The binder covers a surface made of the target's N-terminal strand and the helices beside it, one rich in basic side chains and another in acidic ones. The target is a RelE/ParE family toxin of a type II toxin-antitoxin system from Myxococcia, and the binder is an antibody Fv. Nothing here is measured: structures and effects on binding all come from a model.

Target: MTRYRILPPAKEELRNASRWYEEQREGLGHVLLDEFEERLGLALEQPQAGTIVGVTARGLPIRRHRLRRFARYSILMFVDEDGTPTVLAFSHSSRDPEHWKDRIR

Starting Fv: VH: QVQLQESGPGLVKPSETLSLTCTVSGYLISHFSYWGWIRQPPGKGLEWIGSIDNKGNTVYNPSLKTRVTISVDTSKNQFSLKLSSVTAADTAVYYCARIRVLSPDDDGDPTGYFAIWGQGTMVTVSS VL: QSALTQPPSASGSPGQSVTISCTGTSSDVGRYPEVSWYQQHPGKAPKLMIYENSYRESGVPDRFSGSKSGNTASLTVSGLQAEDEADYYCSSVDSNFRFVFGGGTKLTVL

This is the structural model for those sequences.
Amino acid sequence: MTRYRILPPAKEELRNASRWYEEQREGLGHVLLDEFEERLGLALEQPQAGTIVGVTARGLPIRRHRLRRFARYSILMFVDEDGTPTVLAFSHSSRDPEHWKDRIR
Amino acid sequence: QVQLQESGPGLVKPSETLSLTCTVSGYLISHFSYWGWIRQPPGKGLEWIGSIDNKGNTVYNPSLKTRVTISVDTSKNQFSLKLSSVTAADTAVYYCARIRVLSPDDDGDPTGYFAIWGQGTMVTVSS
Amino acid sequence: QSALTQPPSASGSPGQSVTISCTGTSSDVGRYPEVSWYQQHPGKAPKLMIYENSYRESGVPDRFSGSKSGNTASLTVSGLQAEDEADYYCSSVDSNFRFVFGGGTKLTVL
Repeated sequence: MTRYRILPPAKEELRNASRWYEEQREGLGHVLLDEFEERLGLALEQPQAGTIVGVTARGLPIRRHRLRRFARYSILMFVDEDGTPTVLAFSHSSRDPEHWKDRIR
Repeated sequence: QVQLQESGPGLVKPSETLSLTCTVSGYLISHFSYWGWIRQPPGKGLEWIGSIDNKGNTVYNPSLKTRVTISVDTSKNQFSLKLSSVTAADTAVYYCARIRVLSPDDDGDPTGYFAIWGQGTMVTVSS
Repeated sequence: QSALTQPPSASGSPGQSVTISCTGTSSDVGRYPEVSWYQQHPGKAPKLMIYENSYRESGVPDRFSGSKSGNTASLTVSGLQAEDEADYYCSSVDSNFRFVFGGGTKLTVL
């Protein structure tokens, strides 16, 4: 099975987004989760894809992968020193572009 | 919406191979995904048989591992179960399911749950 | 014998609360860290109710709640209704991505 991480703040952002869309229309939260998994999978297959939006303290590039249908959301991720892909944020475009910076060390 | 549908013969003779297919709609199984097979003998509980990812990597229940093969066919958007050398004990309703893996574990060890289930198909093993 | 133990039955009257337990049989409390719960009506496929110990799936009424303390997960159904009469299964996965189900609990609404 493919190994990857989702940091707790990113997981909470994903749950919050899913709950919000479910409140707008029954089933829409599941559609969001499906697209998250699709986009994450593309990012895992193409580790050099996505726009570089920063670096970790250790100099690892942080890449943004925008969702297609839910285009206000992006997956921010990097490949950790142990080779494990790590999602540090599920970011809404209305937030401060650097809201995630305190999650990296 | 993602939907799953089991198909295959409802009757299998002892010692033969049980073969089932799960057809997936609403999501391409060539994309990042995890899929499982679960069975339930009449009047009994649920038993996980095994799981497969979109790349064809499998994990099997140790109790069935020597008889089980799970595979994907991305061209048909299907995954399948083969269970060899069946006996009456293999009589059950067989379900396919989508597994979501949204782990909070900082160590990267996957956790998961069966988010979406097929309707199930009864397979009877009888002479 | 499943690695997760559930009582075989539980019951309550309409409007009451019932809690169904799911206890790991391994002394390693961390072996099954996250539990999910499934409801199954007769003749129907199981339906996910609770994932990651305590999060309700979409469309699940808030009278269903989950928790975990040590090696024991709990599903609580408050304000019991007739449609809650069903079989309930817990499930978890170990660090090798091997799943297990509890033996199931038949919930009767009296």

Numbering is sequential along each chain. Each design is compared with the parent sequence, the best one so far.

The first design combines heavy-chain D53N, R98G and D109E. D53 rests against target M1, R98 forms salt bridges with target D34 and E37, and D109 pairs with target R3. In this binder, the replacements are predicted to reduce binding sharply. No reliable pose emerges. Stripping a positive charge from the acidic helix is a plausible cause, but its share is unknown.

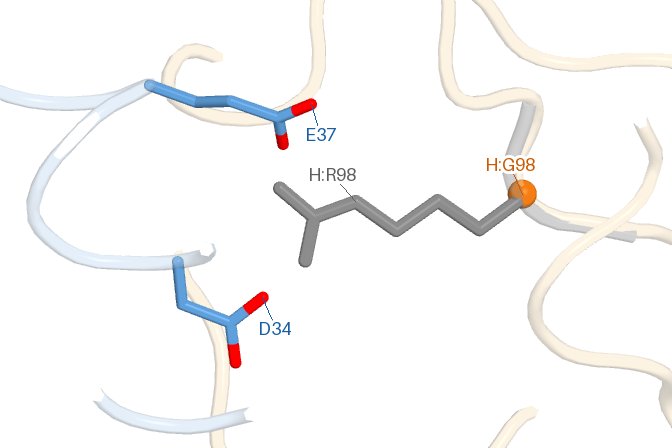
Heavy-chain R98G laid onto the earlier pose by target D34 and E37, with the old side chain gray, the new one orange and target residues blue. The close-ups each come from a single predicted structure, whose polar contacts are dashed; the text counts only contacts that most of the models share.

Next come heavy-chain Y34S, R100N and V101L. Y34 contacts target M1 and hydrogen-bonds to the T2 backbone, R100 lies along target L33 while pairing with D34 and E37, and the V101 backbone bonds to target Y4. There is reason to expect much weaker binding. The model cannot place this variant with confidence, and the lost charge and lost ring are both suspects.

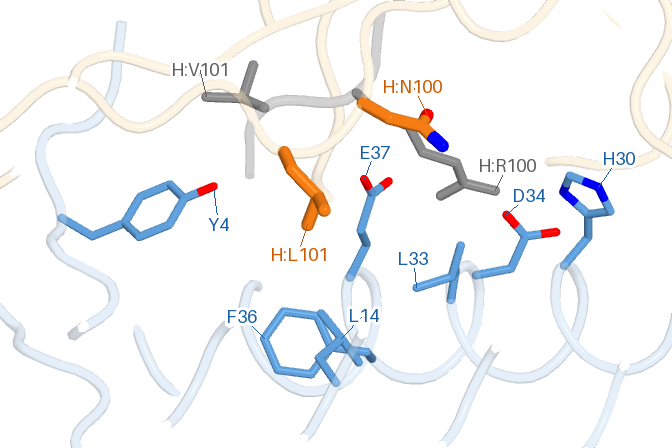
Heavy-chain V101L and R100N near target Y4, L33, D34 and E37.

Another design joins heavy-chain F32Y and Y34N with light-chain Y55R. F32 sits among target T2, Y4, E37, L40, G41 and L44, Y34 holds the target's N-terminus, and Y55 leans on and hydrogen-bonds to target R15. Against the target, this variant shows a large predicted loss in affinity. Y32 bonds to the T2 backbone but leaves L40 and L44, N34 keeps only M1, and R55 turns to target E12. Heavy-chain V59 also loses M1. The new polar contacts apparently fail to repay the lost packing.

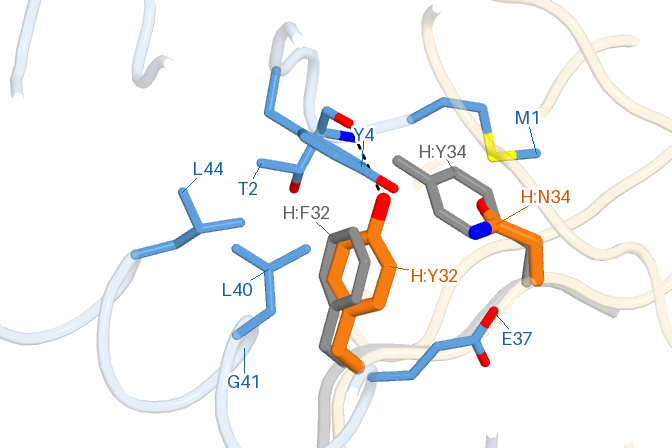
Heavy-chain F32Y and Y34N with target M1, T2, Y4, L40 and L44.

Heavy-chain N57S changes a residue that only grazes target M1. Given this replacement, predicted binding stays about level. Serine is just as peripheral, and the starting Fv remains the parent sequence.

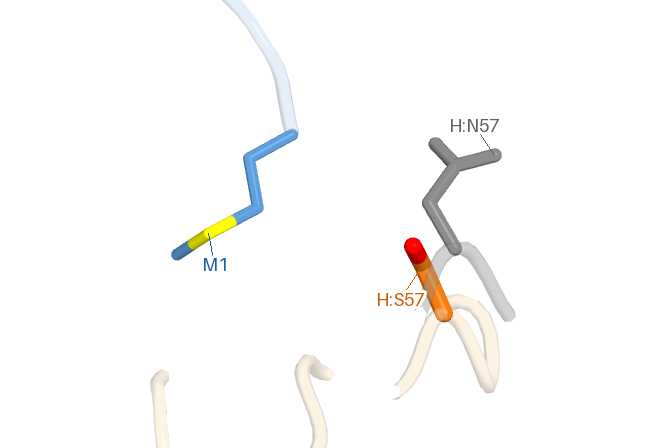
Heavy-chain N57S beside target M1.

Heavy-chain Y34F, S103T and P104Y follow. Y34 contacts target M1 and T2, S103 has a backbone hydrogen bond to target K11, and P104 brushes target I6 and K11. On this prediction, the trio would make binding stronger, and it becomes the parent sequence. F34 keeps M1 without the hydrogen bond, while T103 lightly touches target Y4, R5 and I6, and Y104 skims Y4. These sparse contacts do not explain the gain.

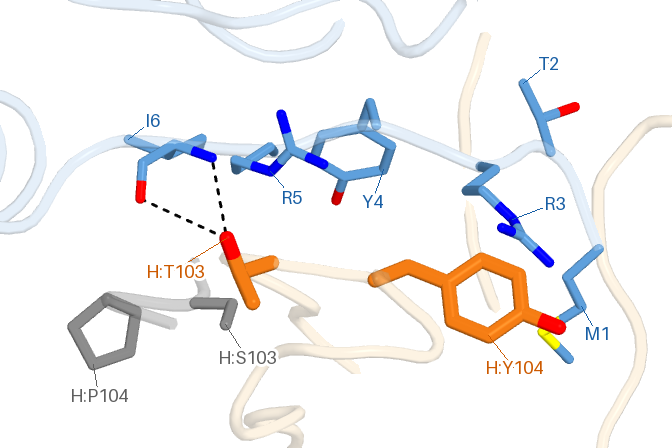
Heavy-chain P104Y and S103T along target R3 to I6, with the old binder laid onto the new pose.

Heavy-chain Y27K, F34W and Y104D replace aromatics that rest on target D34 and E38, rest on M1, and skim Y4, respectively. The variant is predicted to bind far worse. K27 makes no salt bridge despite the nearby acids, W34 retains M1, and D104 hardly reaches target R5. Heavy-chain P110 gains M1. Complementary charge seems a poor substitute for the rings at 27 and 104, though the bulkier tryptophan could also matter.

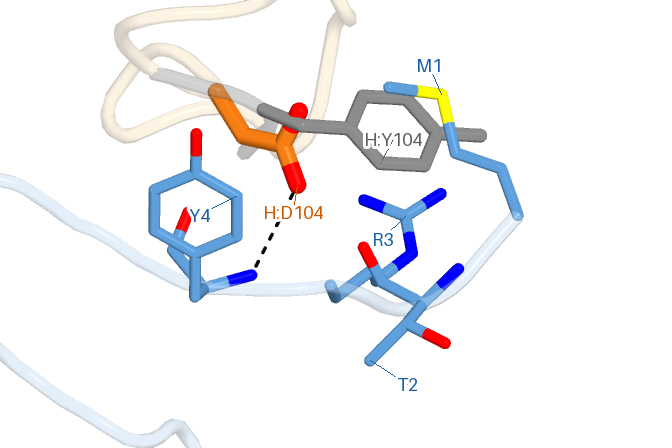
Heavy-chain Y104D near target M1 to Y4.

Heavy-chain F32L alters the ring lodged between target T2 and Y4 on one side and E37, L40, G41 and L44 on the other. In this binder, it boosts predicted binding and is carried forward. Leucine keeps T2, E37, L40 and G41. Heavy-chain F34 now reaches Y4 and L102 reaches M1, while V101 loses its bond to Y4. A smaller hydrophobe may let its neighbours settle closer.

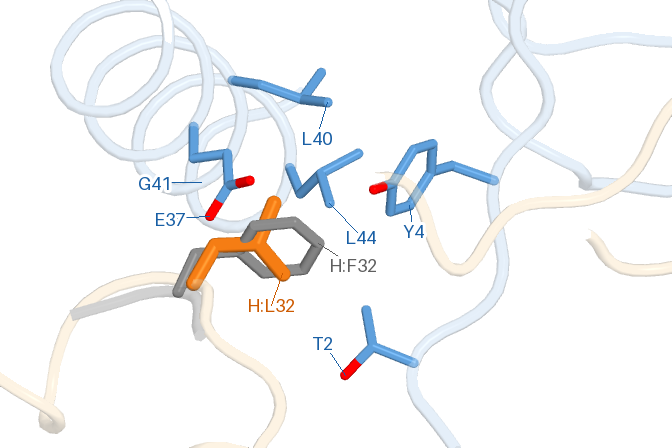
Heavy-chain F32L among target T2, Y4, E37, L40, G41 and L44.

Heavy-chain L32G removes the side chain that meets target T2, E37, L40 and G41. Binding is expected to be much weaker. No dependable pose is found, probably because glycine leaves this hollow empty and loosens CDR-H1.

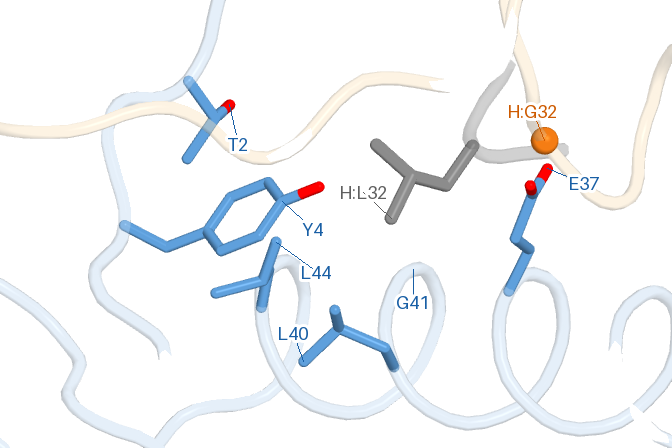
Heavy-chain L32G with target T2, E37, L40 and G41.

Heavy-chain D106A changes a CDR-H3 residue in glancing contact with target L7, P8 and R105. The predicted result is essentially no change in affinity. Alanine makes no lasting contact, suggesting that the carboxylate contributes little. The parent sequence stands.

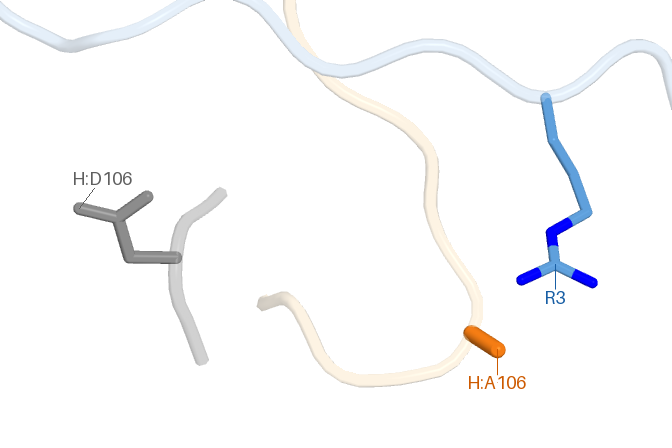
Heavy-chain D106A near target R3, with the old binder laid onto the new pose.

Heavy-chain L32F is paired with light-chain F97L. L32 occupies the hollow by target L40 and G41, and F97 lies against target M1. Computed binding holds roughly steady, so neither is kept. F32 regains Y4 and L44, L97 still meets M1, and heavy-chain F34 loses T2. The two effects might cancel, or leucine's advantage at 32 may depend on context.

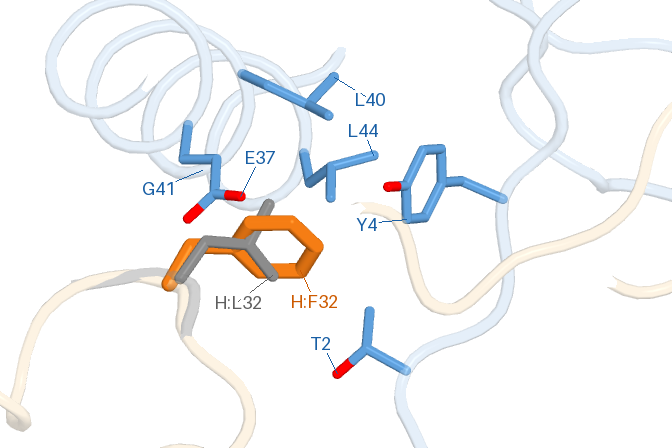
Heavy-chain L32F among target T2, Y4, L40 and L44.

Heavy-chain N57S returns with heavy-chain T111D. N57 brushes target M1 and T2, and T111 is just within reach of target K11. On this prediction, the pair would strengthen binding, and both enter the parent sequence. S57 hydrogen-bonds to the M1 backbone and D111 forms a salt bridge with K11. The light-chain R56 backbone gains a bond to target R19, while heavy-chain F34 leaves Y4. N57S alone was neutral in an earlier background, which points toward the salt bridge, but T111D is never tested alone.

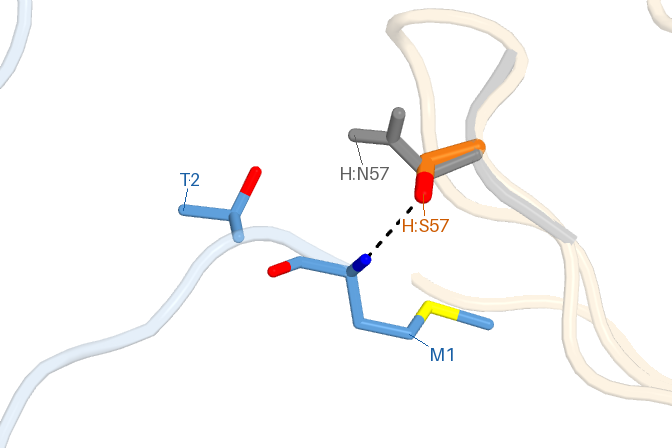
Heavy-chain N57S beside target M1 and T2.

Heavy-chain R100H replaces the arginine that lies along target L33 and pairs with D34 and E37. This variant is predicted to bind worse. Histidine keeps L33 but neither salt bridge, presumably because it is shorter and mostly uncharged.

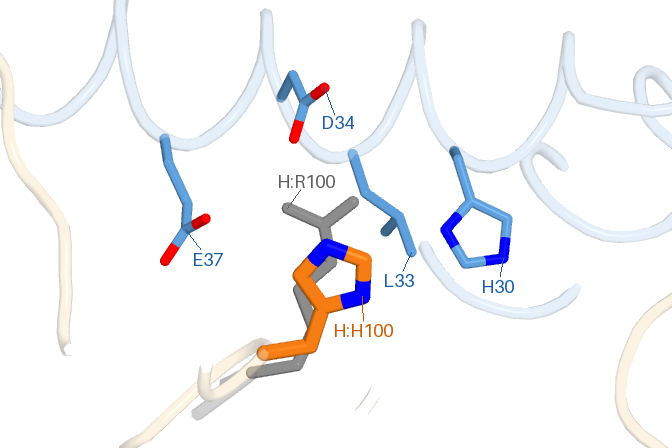
Heavy-chain R100H facing target L33, D34 and E37.

Heavy-chain L32Y and S51H come with light-chain Y51S. L32 fills its hollow, S51 grazes target M1, and the framework Y51 rests against target R15. In this binder, they greatly reduce predicted binding. Y32 reaches target L44 but loses T2 and L40, H51 finds no stable partner, and light-chain S51 hydrogen-bonds to R15. Heavy-chain F34, D53 and T103 also lose contacts with the target strand. Both Y32 designs leave L40, hinting that the hydroxyl fits poorly, though neither isolates it.

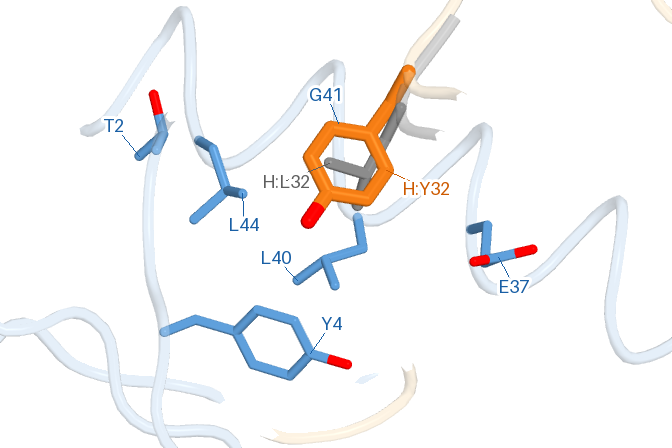
Heavy-chain L32Y with target T2, E37, L40, G41 and L44.

Heavy-chain Y27E and light-chain Y55F change one tyrosine that covers target D34 and another that contacts and hydrogen-bonds to target R15. There is reason to expect a steep fall in affinity. E27 puts a negative charge beside D34, and F55 keeps the packing without the bond. Heavy-chain H31 and L32 gain contacts, but F34, D53 and T103 lose some along the strand. Repulsion is a likely contributor, inseparable here from the missing hydroxyl.

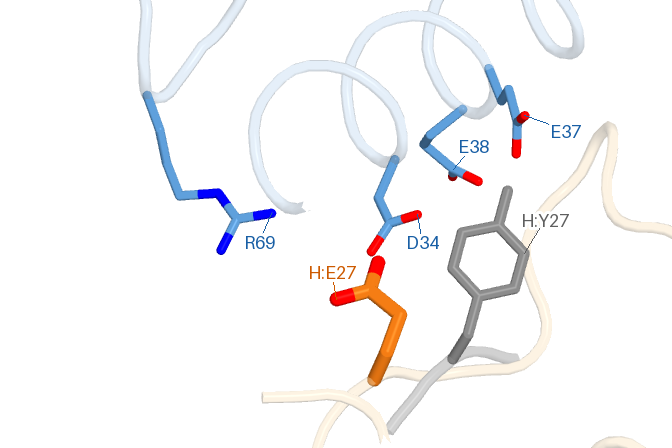
Heavy-chain Y27E near target D34, E37 and E38.

Heavy-chain Y104R replaces a residue that, in the current parent sequence, lies across target R3 and R5 and shares a backbone hydrogen bond with I6. The model predicts a loss in affinity. Arginine only skirts target R5 and K11, and neighbouring contacts rearrange. A flat, neutral ring probably suits this basic stretch better than another positive charge.

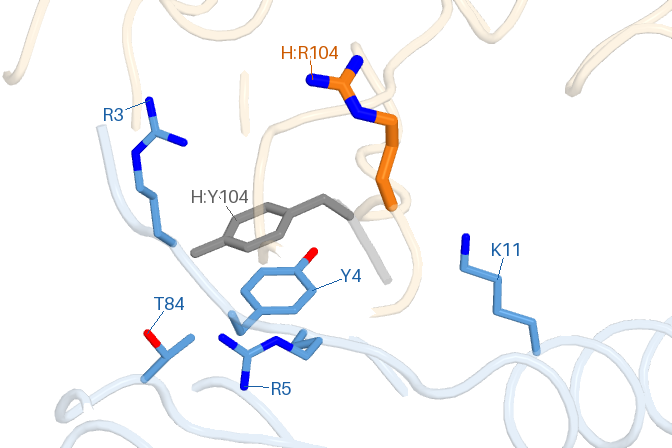
Heavy-chain Y104R near target R3, R5 and K11.

Light-chain E52D shortens the acid that pairs with target R15. Predicted binding drops. The salt bridge survives, but heavy-chain T103 and Y104 lose their bonds to the target backbone, even as L32, F34 and V101 gain contact with target Y4. The shorter reach may shift the Fv and unsettle CDR-H3.

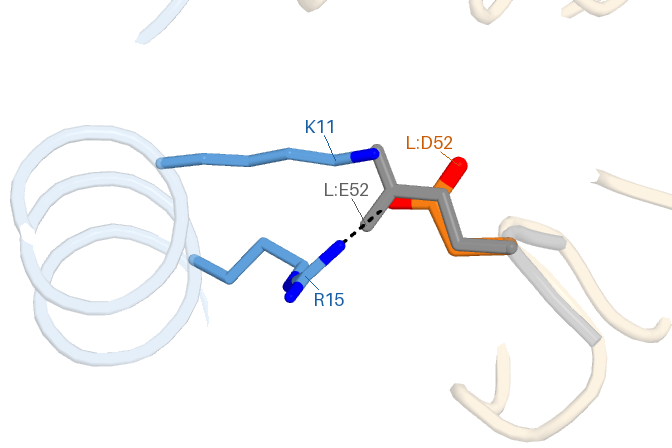
Light-chain E52D with target K11 and R15.

The best design carries heavy-chain F32L, Y34F, N57S, S103T, P104Y and T111D. It is predicted to bind far better than the start, with a confidently modelled interface.

Final Fv: VH: QVQLQESGPGLVKPSETLSLTCTVSGYLISHLSFWGWIRQPPGKGLEWIGSIDNKGSTVYNPSLKTRVTISVDTSKNQFSLKLSSVTAADTAVYYCARIRVLTYDDDGDPDGYFAIWGQGTMVTVSS VL: QSALTQPPSASGSPGQSVTISCTGTSSDVGRYPEVSWYQQHPGKAPKLMIYENSYRESGVPDRFSGSKSGNTASLTVSGLQAEDEADYYCSSVDSNFRFVFGGGTKLTVL

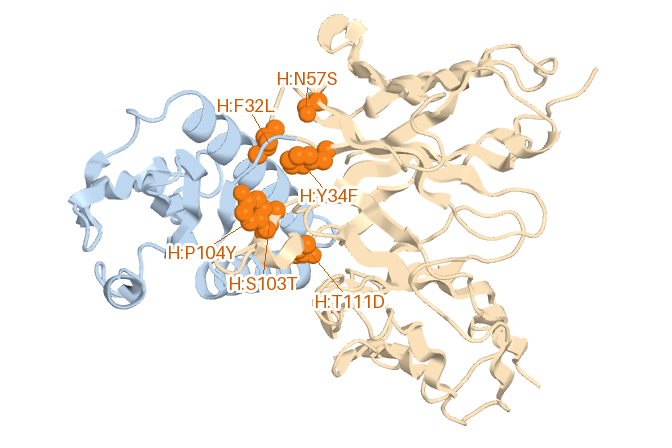
The final complex, with the target pale blue, the binder pale orange and side chains that differ from the start as orange spheres.

The predictions favor a hydrophobic side chain at heavy-chain 32, leucine or possibly phenylalanine, in the hollow by target L40 and G41. Facing target D34 and E37, they favor arginine at heavy-chain 100 and probably 98. Along the target's first strand they favor tyrosine at heavy-chain 104, accompanied by F34, S57 and T103, whose separate contributions are unresolved. The basic helix suits acids of adequate reach: glutamate at light-chain 52 for R15, and probably aspartate at heavy-chain 111 for K11. Heavy-chain 106 tolerates alanine.

The changes to avoid are emptying the hollow, removing charge opposite the acidic helix, placing arginine at heavy-chain 104 and shortening light-chain E52. On evidence from combined replacements only, the predictions also favor avoiding tyrosine at heavy-chain 32 and keeping the tyrosines at heavy-chain 27 and light-chain 51 and 55.